# Designing a minibinder against a PemK/MazF family toxin

The target is a PemK/MazF family toxin from a type II toxin-antitoxin system of Microbacterium.

Target sequence: MTVPIRLGGLYWVPDSAVSLPPRTLKERTLHPKRPFLVISNDEVNTAEEWPIVLGFPLTTSHDFATSFCVKLERGVCPLPEECWVQVPLLQPLAKTKLVEYVGPLAANFVEEVKLKLVTYTDNLS

Starting binder sequence: MSKSEMEIAFEELKERIDKAIEKYDEWLESGGKDEEVLREIREEFAKFLKEVAEAKAEYRRANS

Structure prediction before any mutation:
């Protein structure tokens, strides 16, 4: 129910709740749940009447890692494998889909993600 | 109170992001080389972020 939701928190979400490129269909059938990084601010994350977060899905597939993604090496966070934060897949997600807290992403990586987001959009800086 | 309005806004945001993700898939298929598709993705992404910012501003105004 009320999983604590914080900026920089990593969460397991049902894979079906996440919008992903069609090319990831094979990956989806192998991974029924996926890590998701929350990047929305804590004012909205903690507001009960605000039903969504903003964030990014993670992938373990090198084939979907691009220069706009942020690599998390094994051991960087409490995840078992290296993975990539897919900044180009920024999306809204219902708070009810954040089913399990994984742990916090270290602040330096959160800042790198924010920088990649600015770089990717060009229109926000 | 404005839950149903936020749910409608969420569905509209989701539609926009799905469009951007389809274009991102096209960019990936090009091997990351189709600059026109990348520009289109950035335009949709910027619109998405602007809509989120507007929704947050409206929320703050209504709850201040």
């Amino acid at each position: 129910m009320t999983v604590p939701i914080r900026l920089g928190g990593l969460y397991w979400v049902p894979d079906s709740a996440v919008s992903l490129p069609p090319r990831t269909l094979k990956e989806r059938t192998l991974h029924p749940k996926r890590p998701f990084l929350v990047i929305s601010n804590d004012e909205v994350n903690t507001a009960e009447e605000w039903p969504i977060v903003l964030g990014f899905p993670l992938t373990t597939s090198h084939d979907f890692a691009t220069s706009f993604c942020v690599k998390l090496e094994r051991g960087v966070c409490p995840l078992p494998e290296e993975c990539w934060v897919q900044v180009p897949l920024l999306q809204p997600l219902a708070k009810t889909k954040l089913v399990e807290y994984v742990g916090p992403l270290a602040a330096n990586f959160v800042e790198e993600v924010k920088l990649k987001l600015v770089t990717y959009t060009d229109n926000l800086s | 109170m404005s839950k149903s309005e936020m749910e409608i806004a969420f569905e509209e945001l989701k539609e926009r992001i799905d469009k951007a993700i389809e274009k991102y898939d096209e960019w990936l298929e090009s091997g990351g080389k189709d600059e026109e598709v990348l520009r289109e993705i950035r335009e949709e992404f910027a619109k998405f972020l602007k809509e989120v910012a507007e929704a947050k501003a409206e929320y703050r105004r209504a709850n201040s």

The site combines hydrophobic strand and loop residues, including Leu54, Leu89, Leu90 and Pro92, with flanking patches around Arg23, Trp50 and Tyr120. The 64-residue binder faces it with two helices, and each step mutates the running best, initially the starting design. Nothing here comes from measurement, as every structure and outcome is a computed prediction.

## Step 1: Arg42Lys

What happens when Arg42, on the binder's second helix, becomes lysine? The arginine rests against the target's Tyr120 and hydrogen-bonds to its backbone.

Predicted binding is essentially unchanged, and the starting design stays. Lysine touches the target's Tyr120 and Asn123 without making the hydrogen bond, which suggests that this bond is dispensable.

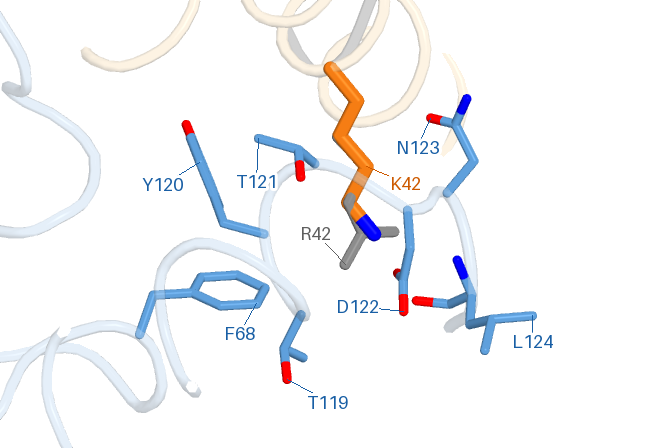
Arg42Lys near the target's Tyr120 and Asn123, with the old side chain gray, the new one orange and target residues blue. Here and below, any dashes link polar atoms that lie close in one sampled model; the text counts only contacts that most of the models share.

## Step 2: Ile41Glu + Arg42Ser + Arg60Trp

How does the binder respond to mutations at both ends of its second helix? Ile41 and Arg42 contact the target's Tyr120, while Arg60 forms a salt bridge with its Glu43.

The variant is predicted to bind more weakly and is dropped. It cannot be placed reliably on the target. Lost cover for Tyr120 or the lost charge pair could be responsible.

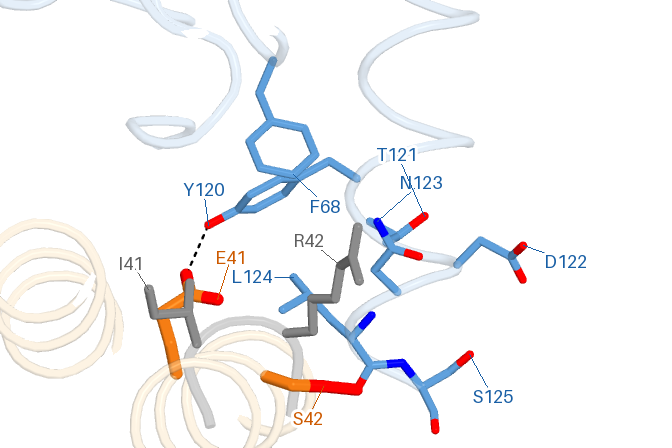
Arg42Ser and Ile41Glu beside target residues Phe68, Tyr120 and Thr121.

## Step 3: Tyr24Glu + Asp25Leu + Glu29Gly

What follows from these mutations in the first helix? Tyr24 hydrogen-bonds to the target's Thr66 and lies against Pro88 and Leu89. Asp25 meets the target's Pro21 and Pro22 and forms a salt bridge with Arg23, which Glu29 also touches.

Predicted binding is greatly reduced, so the mutations are discarded. No trustworthy binding arrangement emerges. Glutamate is a poor substitute for a ring on a nonpolar surface, but the lost salt bridge and glycine's tendency to loosen helices may also matter.

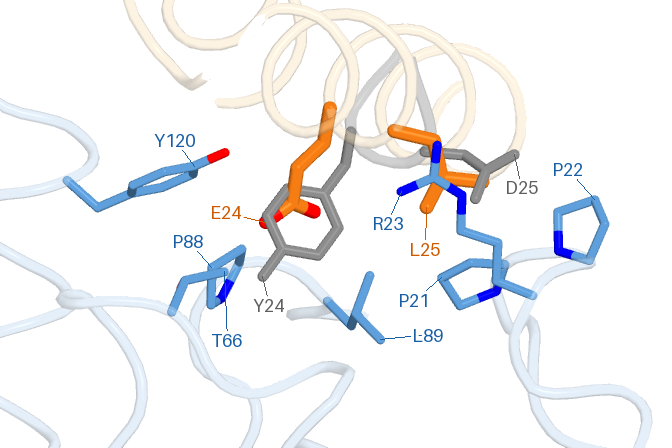
Tyr24Glu and Asp25Leu among target residues Pro21, Arg23, Thr66, Pro88 and Leu89.

## Step 4: Ile17Ser

What does serine do in place of Ile17, which sits on the first helix against the target's Leu90, Gln91 and Pro92?

The mutation is expected to enhance affinity, and this design becomes the running best. Ser17 touches only Gln91. Elsewhere, binder Asp25 gains a hydrogen bond to the backbone of target Arg23, and binder Ile21 leaves target Leu20. A small polar residue may suit the neighboring glutamine and let the helix settle differently.

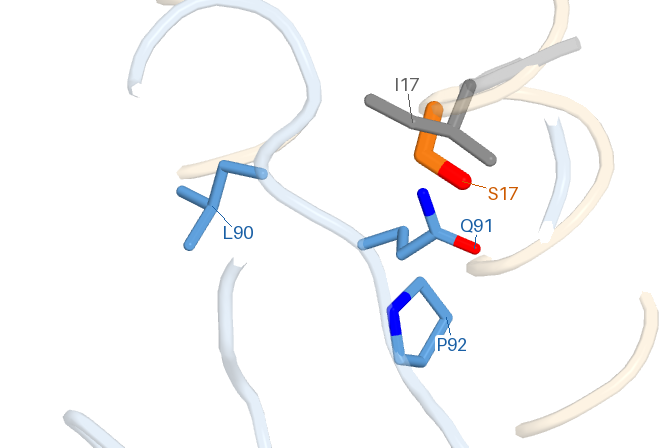
Ile17Ser facing the target's Leu90, Gln91 and Pro92.

## Step 5: Phe45Thr + Tyr59Phe

What comes of replacing two aromatic residues on the second helix? Phe45 contacts the target's Leu90, Leu117, Tyr120 and Thr121, and Tyr59 contacts its Ala47, Glu49 and Trp50.

The modelled interface improves, and both mutations are carried forward. Thr45 retains only Tyr120 and Thr121, while Phe59 keeps the tyrosine's partners. Binder residues Arg42, Leu49 and Arg60 gain contact with target Tyr120, Leu90 and Glu43, respectively. Less bulk at 45 may let the helix sit closer, though neither mutation is tested alone.

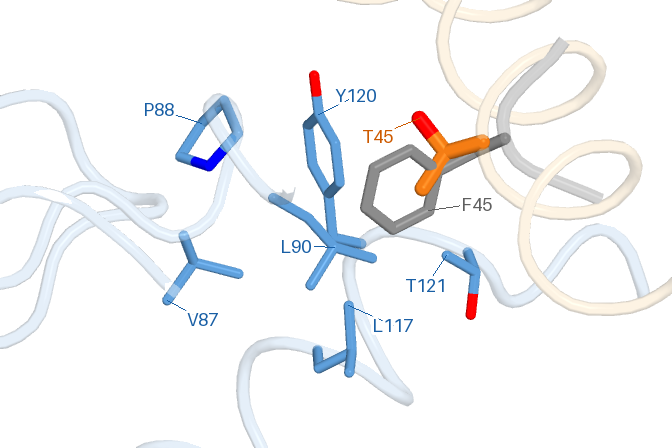
Phe45Thr beside the target's Leu90, Leu117, Tyr120 and Thr121.

## Step 6: Phe10Tyr + Ile21Leu + Leu49Ile

How do three conservative mutations fare together? Phe10 touches the target's Ile52, Pro92 and Ala94, Ile21 its Pro21, Leu89 and Gln91, and Leu49 its Leu90.

By the model, this variant is less likely to bind, and it is set aside. Tyr10 trades Ala94 for Leu93, and Ile49 keeps Leu90. Leu21 holds Leu89 but exchanges Pro21 and Gln91 for Ser19 and Leu20, while binder Trp27 loses target Thr66. Side-chain shape may matter as much as hydrophobicity here.

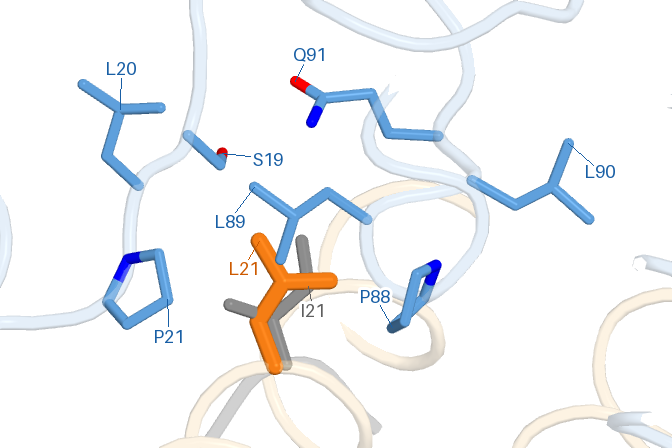
Ile21Leu among target residues Ser19, Leu20, Pro21, Leu89 and Gln91.

## Step 7: Leu38Lys

What if Leu38, which lies against the target's Phe68 from early in the second helix, becomes lysine?

Expected affinity stays about the same, and leucine is retained. Lys38 has no lasting partner on the target, so the Phe68 contact from this position seems to contribute little.

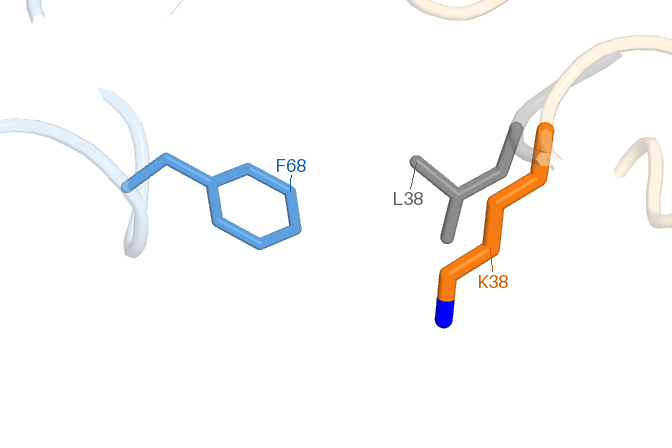
Leu38Lys next to the target's Phe68.

## Step 8: Met6Ala + Arg42Lys

What is the effect of shortening one residue on each helix? Met6 covers the target's Glu49, Trp50 and Pro51, and Arg42 contacts Tyr120 and bonds to its backbone.

Predicted binding hardly moves, and neither mutation is adopted. Ala6 reaches only Pro51, and Lys42 touches Tyr120 without the hydrogen bond. Binder Arg60 also loses some contact with target Glu43. Methionine's extra reach appears to be optional.

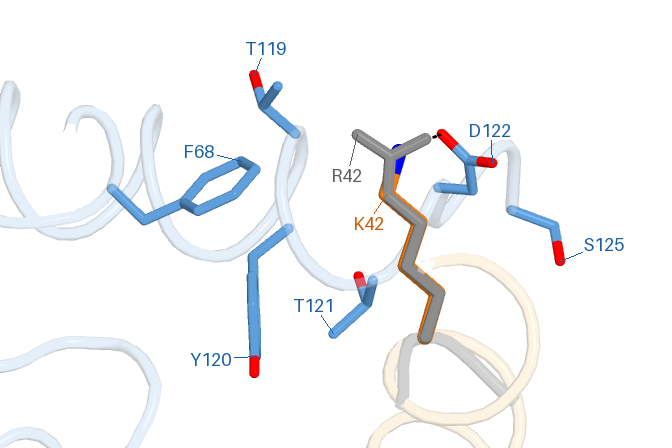
Arg42Lys alongside target residues Thr119, Tyr120 and Asp122.

## Step 9: Phe10His + Phe48Tyr

How do more polar rings compare with these phenylalanines? Phe10 meets the target's Ile52, Pro92 and Ala94, while Phe48, midway along the second helix, meets Leu54, Leu90, Gln91 and Pro92.

The pair is expected to reduce affinity and is not kept. Both new rings keep the same partners, but binder Thr45 loses target Tyr120 and binder Ala55 loses target Trp50. Burying polar groups against this largely hydrophobic surface is a plausible cost.

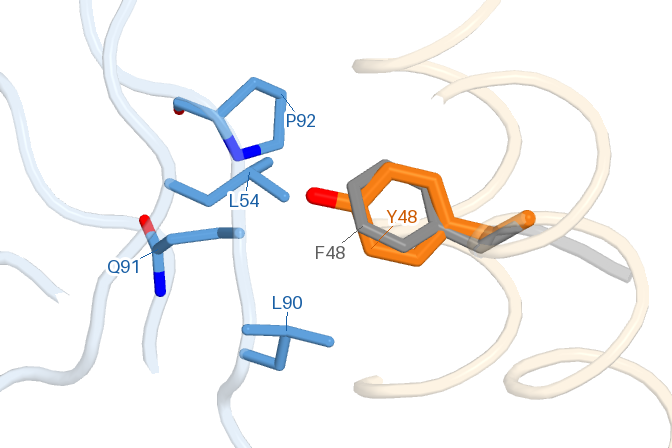
Phe48Tyr facing the target's Leu54, Leu90, Gln91 and Pro92.

## Step 10: Ile21Met

What changes when methionine replaces Ile21 against the target's Pro21, Leu89 and Gln91?

The modelled interface deteriorates, so isoleucine stays. Met21 contacts Ser19 and Leu89 and, like the earlier leucine, gives up Pro21 and Gln91. Isoleucine's branch close to the backbone probably fills this space better.

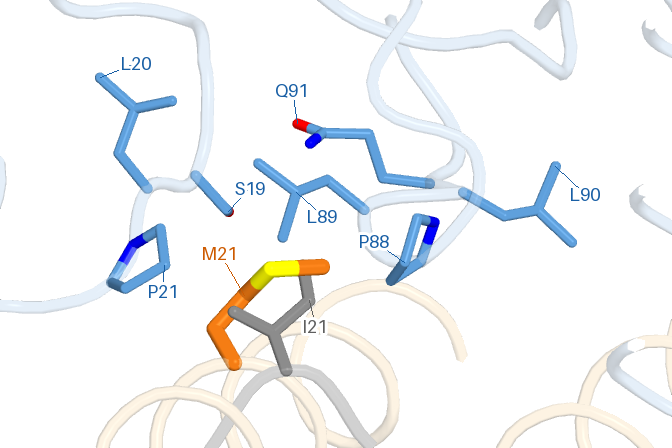
Ile21Met among the target's Ser19, Pro21, Leu89 and Gln91.

## Step 11: Asp18Asn + Asp25Tyr + Arg42Val

What happens when three charged residues become neutral? Asp18 hydrogen-bonds to the target's Ser19. Asp25 lies along target Pro21, Pro22 and Arg23 and bonds to the Arg23 backbone, while Arg42 contacts and bonds to target Tyr120.

The prediction is about level with the running best, which stands. Asn18 keeps the Ser19 bond, Tyr25 touches Pro21, Phe64 and Leu89, and Val42 touches Thr121. Binder Leu28 picks up target Thr66 as binder Trp27 loses it, and the binder's Lys14 and Thr45 lose target Ser19 and Tyr120, respectively. Gains and losses may cancel.

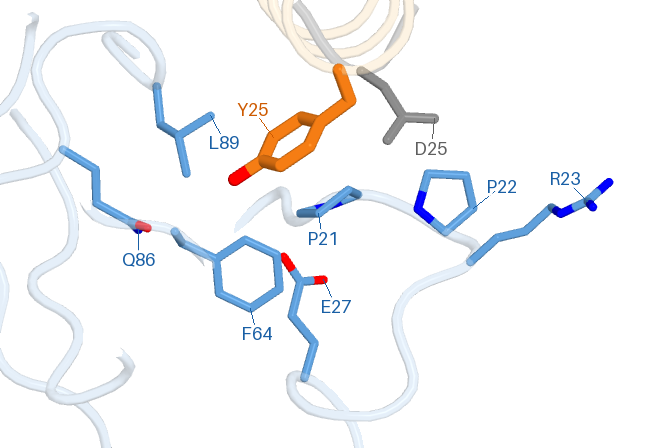
Asp25Tyr near target residues Pro21, Arg23, Phe64 and Leu89.

## Step 12: Tyr24Arg + Arg60Tyr

What results when a tyrosine and an arginine trade places? Tyr24 bonds to the target's Thr66 and rests on Pro88 and Leu89, and Arg60 pairs with its Glu43.

The design is predicted to bind far more weakly and is abandoned. Its position on the target is too uncertain to assign contacts. As in step 3, a charge replaces the ring at 24, which points to that tyrosine, although losing the Arg60 salt bridge could share the blame.

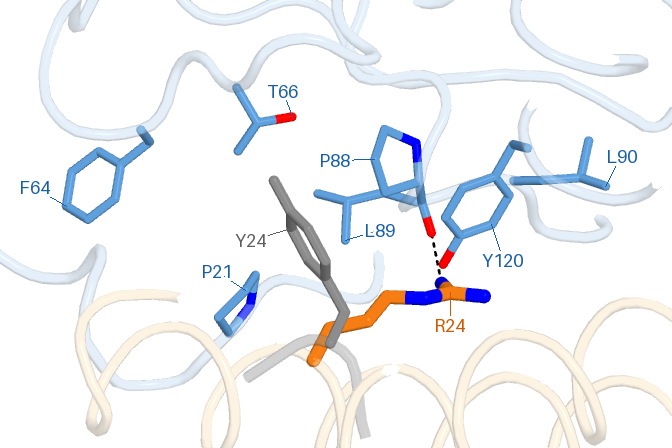
Tyr24Arg beside the target's Thr66, Pro88 and Leu89.

## Step 13: Arg42Asp + Phe48Trp + Arg60His

How do these mutations along the second helix play out? Arg42 contacts and bonds to the target's Tyr120, Phe48 covers its Leu54, Leu90, Gln91 and Pro92, and Arg60 forms the salt bridge to Glu43.

Predicted binding is reduced, and the running best is unchanged. Asp42 touches Thr121 and Leu124 and bonds to the Asp122 backbone. Trp48 keeps the phenylalanine's partners, and His60 touches Glu43 without a salt bridge. Binder Val52 loses target Leu54 and binder Thr45 loses target Tyr120, despite new contacts from the binder's Tyr24 and Arg39. Crowding by the larger ring and the missing charge pair are both possible causes.

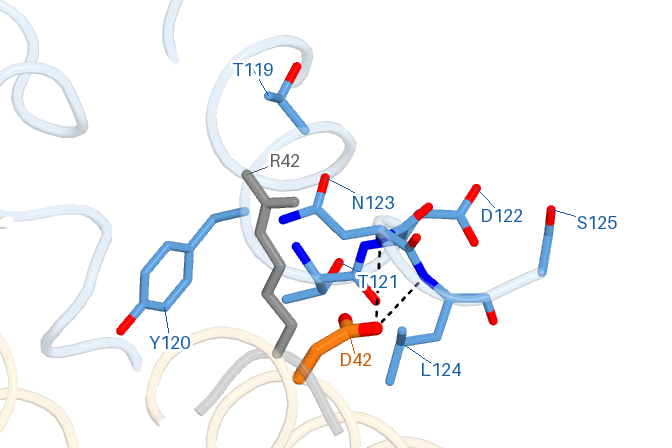
Arg42Asp near target residues Tyr120, Thr121, Asp122 and Leu124.

## Step 14: Phe10Val + Ser17Trp + Leu49His

What does reshaping the middle of the interface do? Phe10 touches the target's Ile52, Pro92 and Ala94, Ser17 its Gln91, and Leu49 its Leu90.

Binding becomes much less likely, by the model, and the set is rejected. No dependable complex is obtained. Tryptophan may be too large where shrinking to serine is favorable, but valine also removes a ring and histidine brings polarity to Leu90.

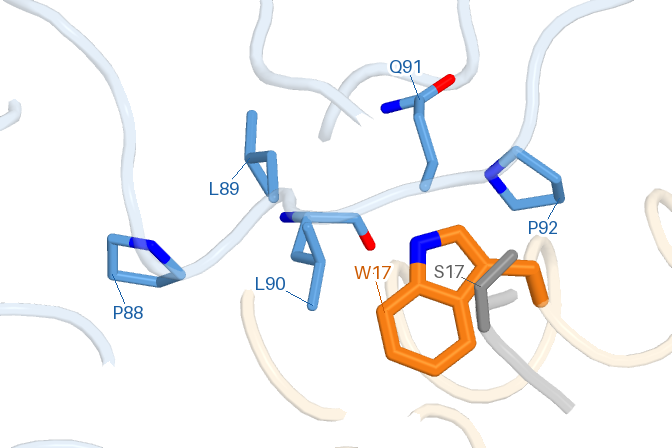
Ser17Trp opposite the target's Leu90, Gln91 and Pro92.

## Step 15: Glu29Gln

What is the effect of removing the charge from Glu29, which only grazes the target's Arg23 from the end of the first helix?

Predicted binding is much as before, and the mutation is not taken up. Gln29 makes firmer contact with Arg23, but binder Asp25 loses its bond to that residue's backbone and binder Arg60 loses some contact with target Glu43. A negative charge at 29 seems unnecessary.

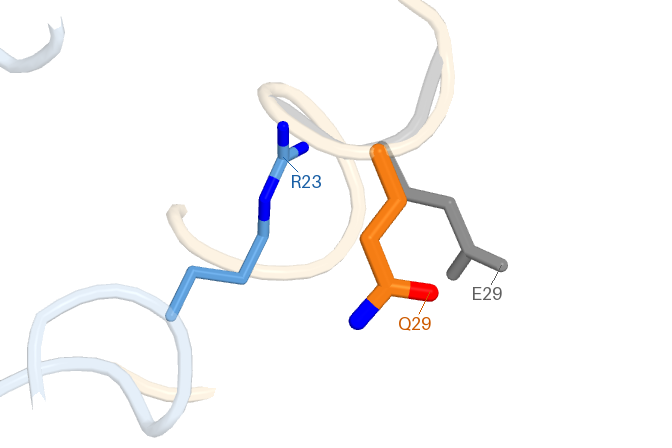
Glu29Gln next to the target's Arg23.

## Step 16: Glu29Val + Ile41Ala + Ala46Arg

What follows when two side chains shrink and another grows? Glu29 brushes the target's Arg23, Ile41 lies against its Tyr120, and Ala46 only just reaches its Thr121.

The design is predicted to bind much more tightly and becomes the running best. Val29 and Ala41 make only marginal contact. Arg46 lies along the target's Thr121 and Asn123, hydrogen-bonding to Asn123 and the Asp122 backbone. Binder Arg42 adds a bond to the target's Thr119 backbone and binder Leu49 reaches Thr121, while binder Asp25 leaves target Arg23 and Arg60 loses some contact with Glu43.

Arginine's length and hydrogen-bond donors suit the backbone carbonyls where this target helix ends. That is a likely explanation, though the three mutations are not separated.

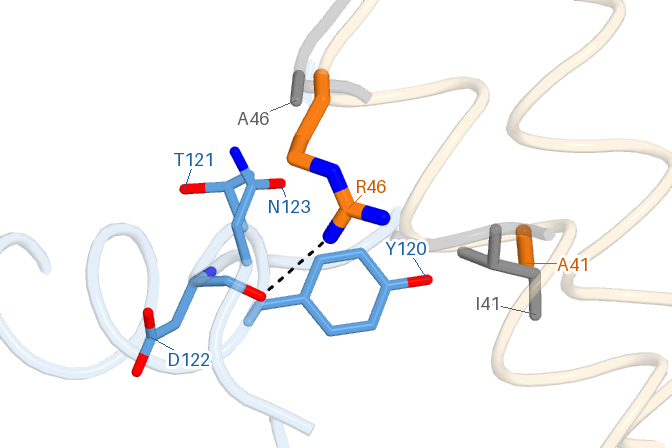
Ala46Arg and Ile41Ala beside the target's Tyr120, Thr121, Asp122 and Asn123.

## Step 17: Gly32Arg

What does arginine do in place of Gly32, a residue in the binder's connecting loop with no persistent target partner?

Expected affinity is effectively unchanged, and glycine remains. Arg32 hydrogen-bonds to the backbone of the target's Asp63 and Ala65. The contacts do not explain why this brings no gain.

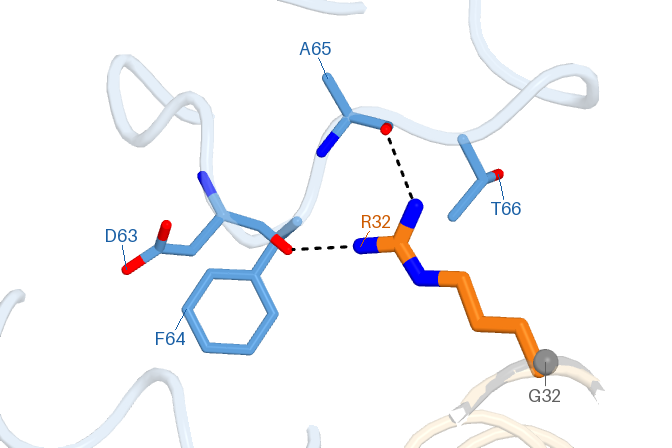
Gly32Arg near target residues Asp63, Phe64, Ala65 and Thr66.

## Step 18: Arg42Tyr + Val52Gln

How do tyrosine and glutamine perform at these second-helix positions? Arg42 now rests on the target's Tyr120 and bonds to the backbone of Thr119, Tyr120 and Asp122. Val52 touches target Leu54.

The modelled interface deteriorates, and the pair is dropped. Tyr42 keeps the Tyr120 contact without the bonds, and Gln52 still touches Leu54. Binder Arg46 gains a bond to the target's Thr121 backbone but loses packing with Asn123, binder Leu49 leaves Thr121, and binder Leu28 reaches Arg23. Position 42 accepts lysine and valine in earlier designs, so either its bonds matter more now or the polar glutamine sits poorly against Leu54.

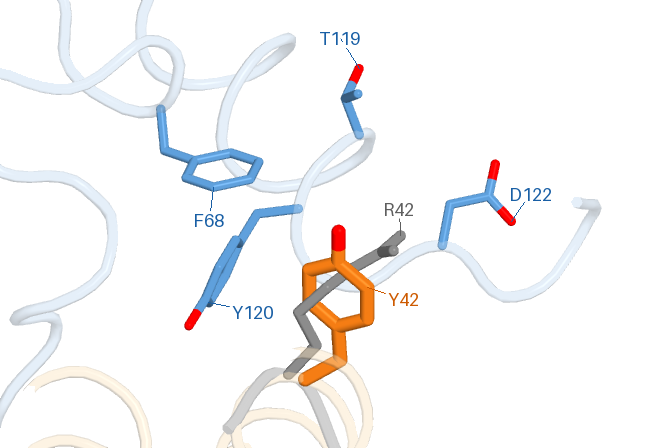
Arg42Tyr alongside the target's Thr119, Tyr120 and Asp122.

## The overall best design

The best design comes from step 16 and carries Ile17Ser + Glu29Val + Ile41Ala + Phe45Thr + Ala46Arg + Tyr59Phe. Its predicted binding is greatly improved over the start, and its interface is modelled with confidence.

Final binder sequence: MSKSEMEIAFEELKERSDKAIEKYDEWLVSGGKDEEVLREAREETRKFLKEVAEAKAEFRRANS

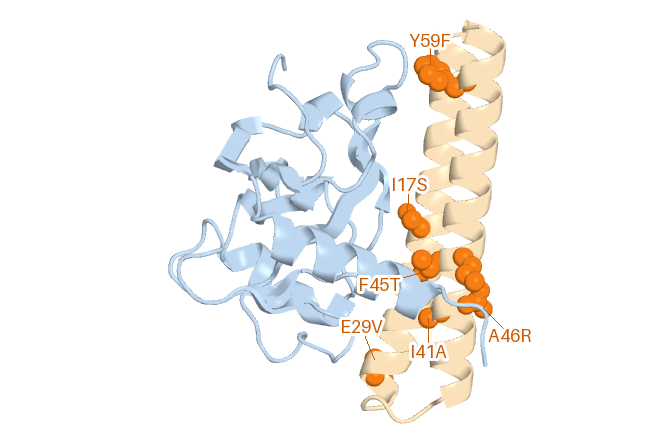
The whole final complex, with the target pale blue, the binder pale orange and side chains that differ from the start as orange spheres.

## What does this target want from a binder?

The predictions favor a closely fitted hydrophobic center. On the binder, that means Phe10 against target Ile52, Phe48 over Leu54, Leu90 and Pro92, Leu49 against Leu90, and Val52 against Leu54. Binder Ile21 and Tyr24 flank target Leu89, with the tyrosine also bonding to Thr66. Small polar residues are favored at binder position 17 and, along with phenylalanine at 59 near target Trp50, at 45.

At the edges, the predictions favor binder Arg46 and Arg42 reaching the target backbone from Thr119 to Asp122, with alanine at 41, and Arg60 pairing with target Glu43. Binder positions 6, 29, 32 and 38 appear more tolerant, as does 42 before Arg46 arrives.

They disfavor methionine at binder position 21. On the weaker evidence of combined mutations, they also argue against charge at 24, bulk at 17, polar or larger replacements in the hydrophobic center, and giving up Arg60. Extra contacts alone do not guarantee a better prediction.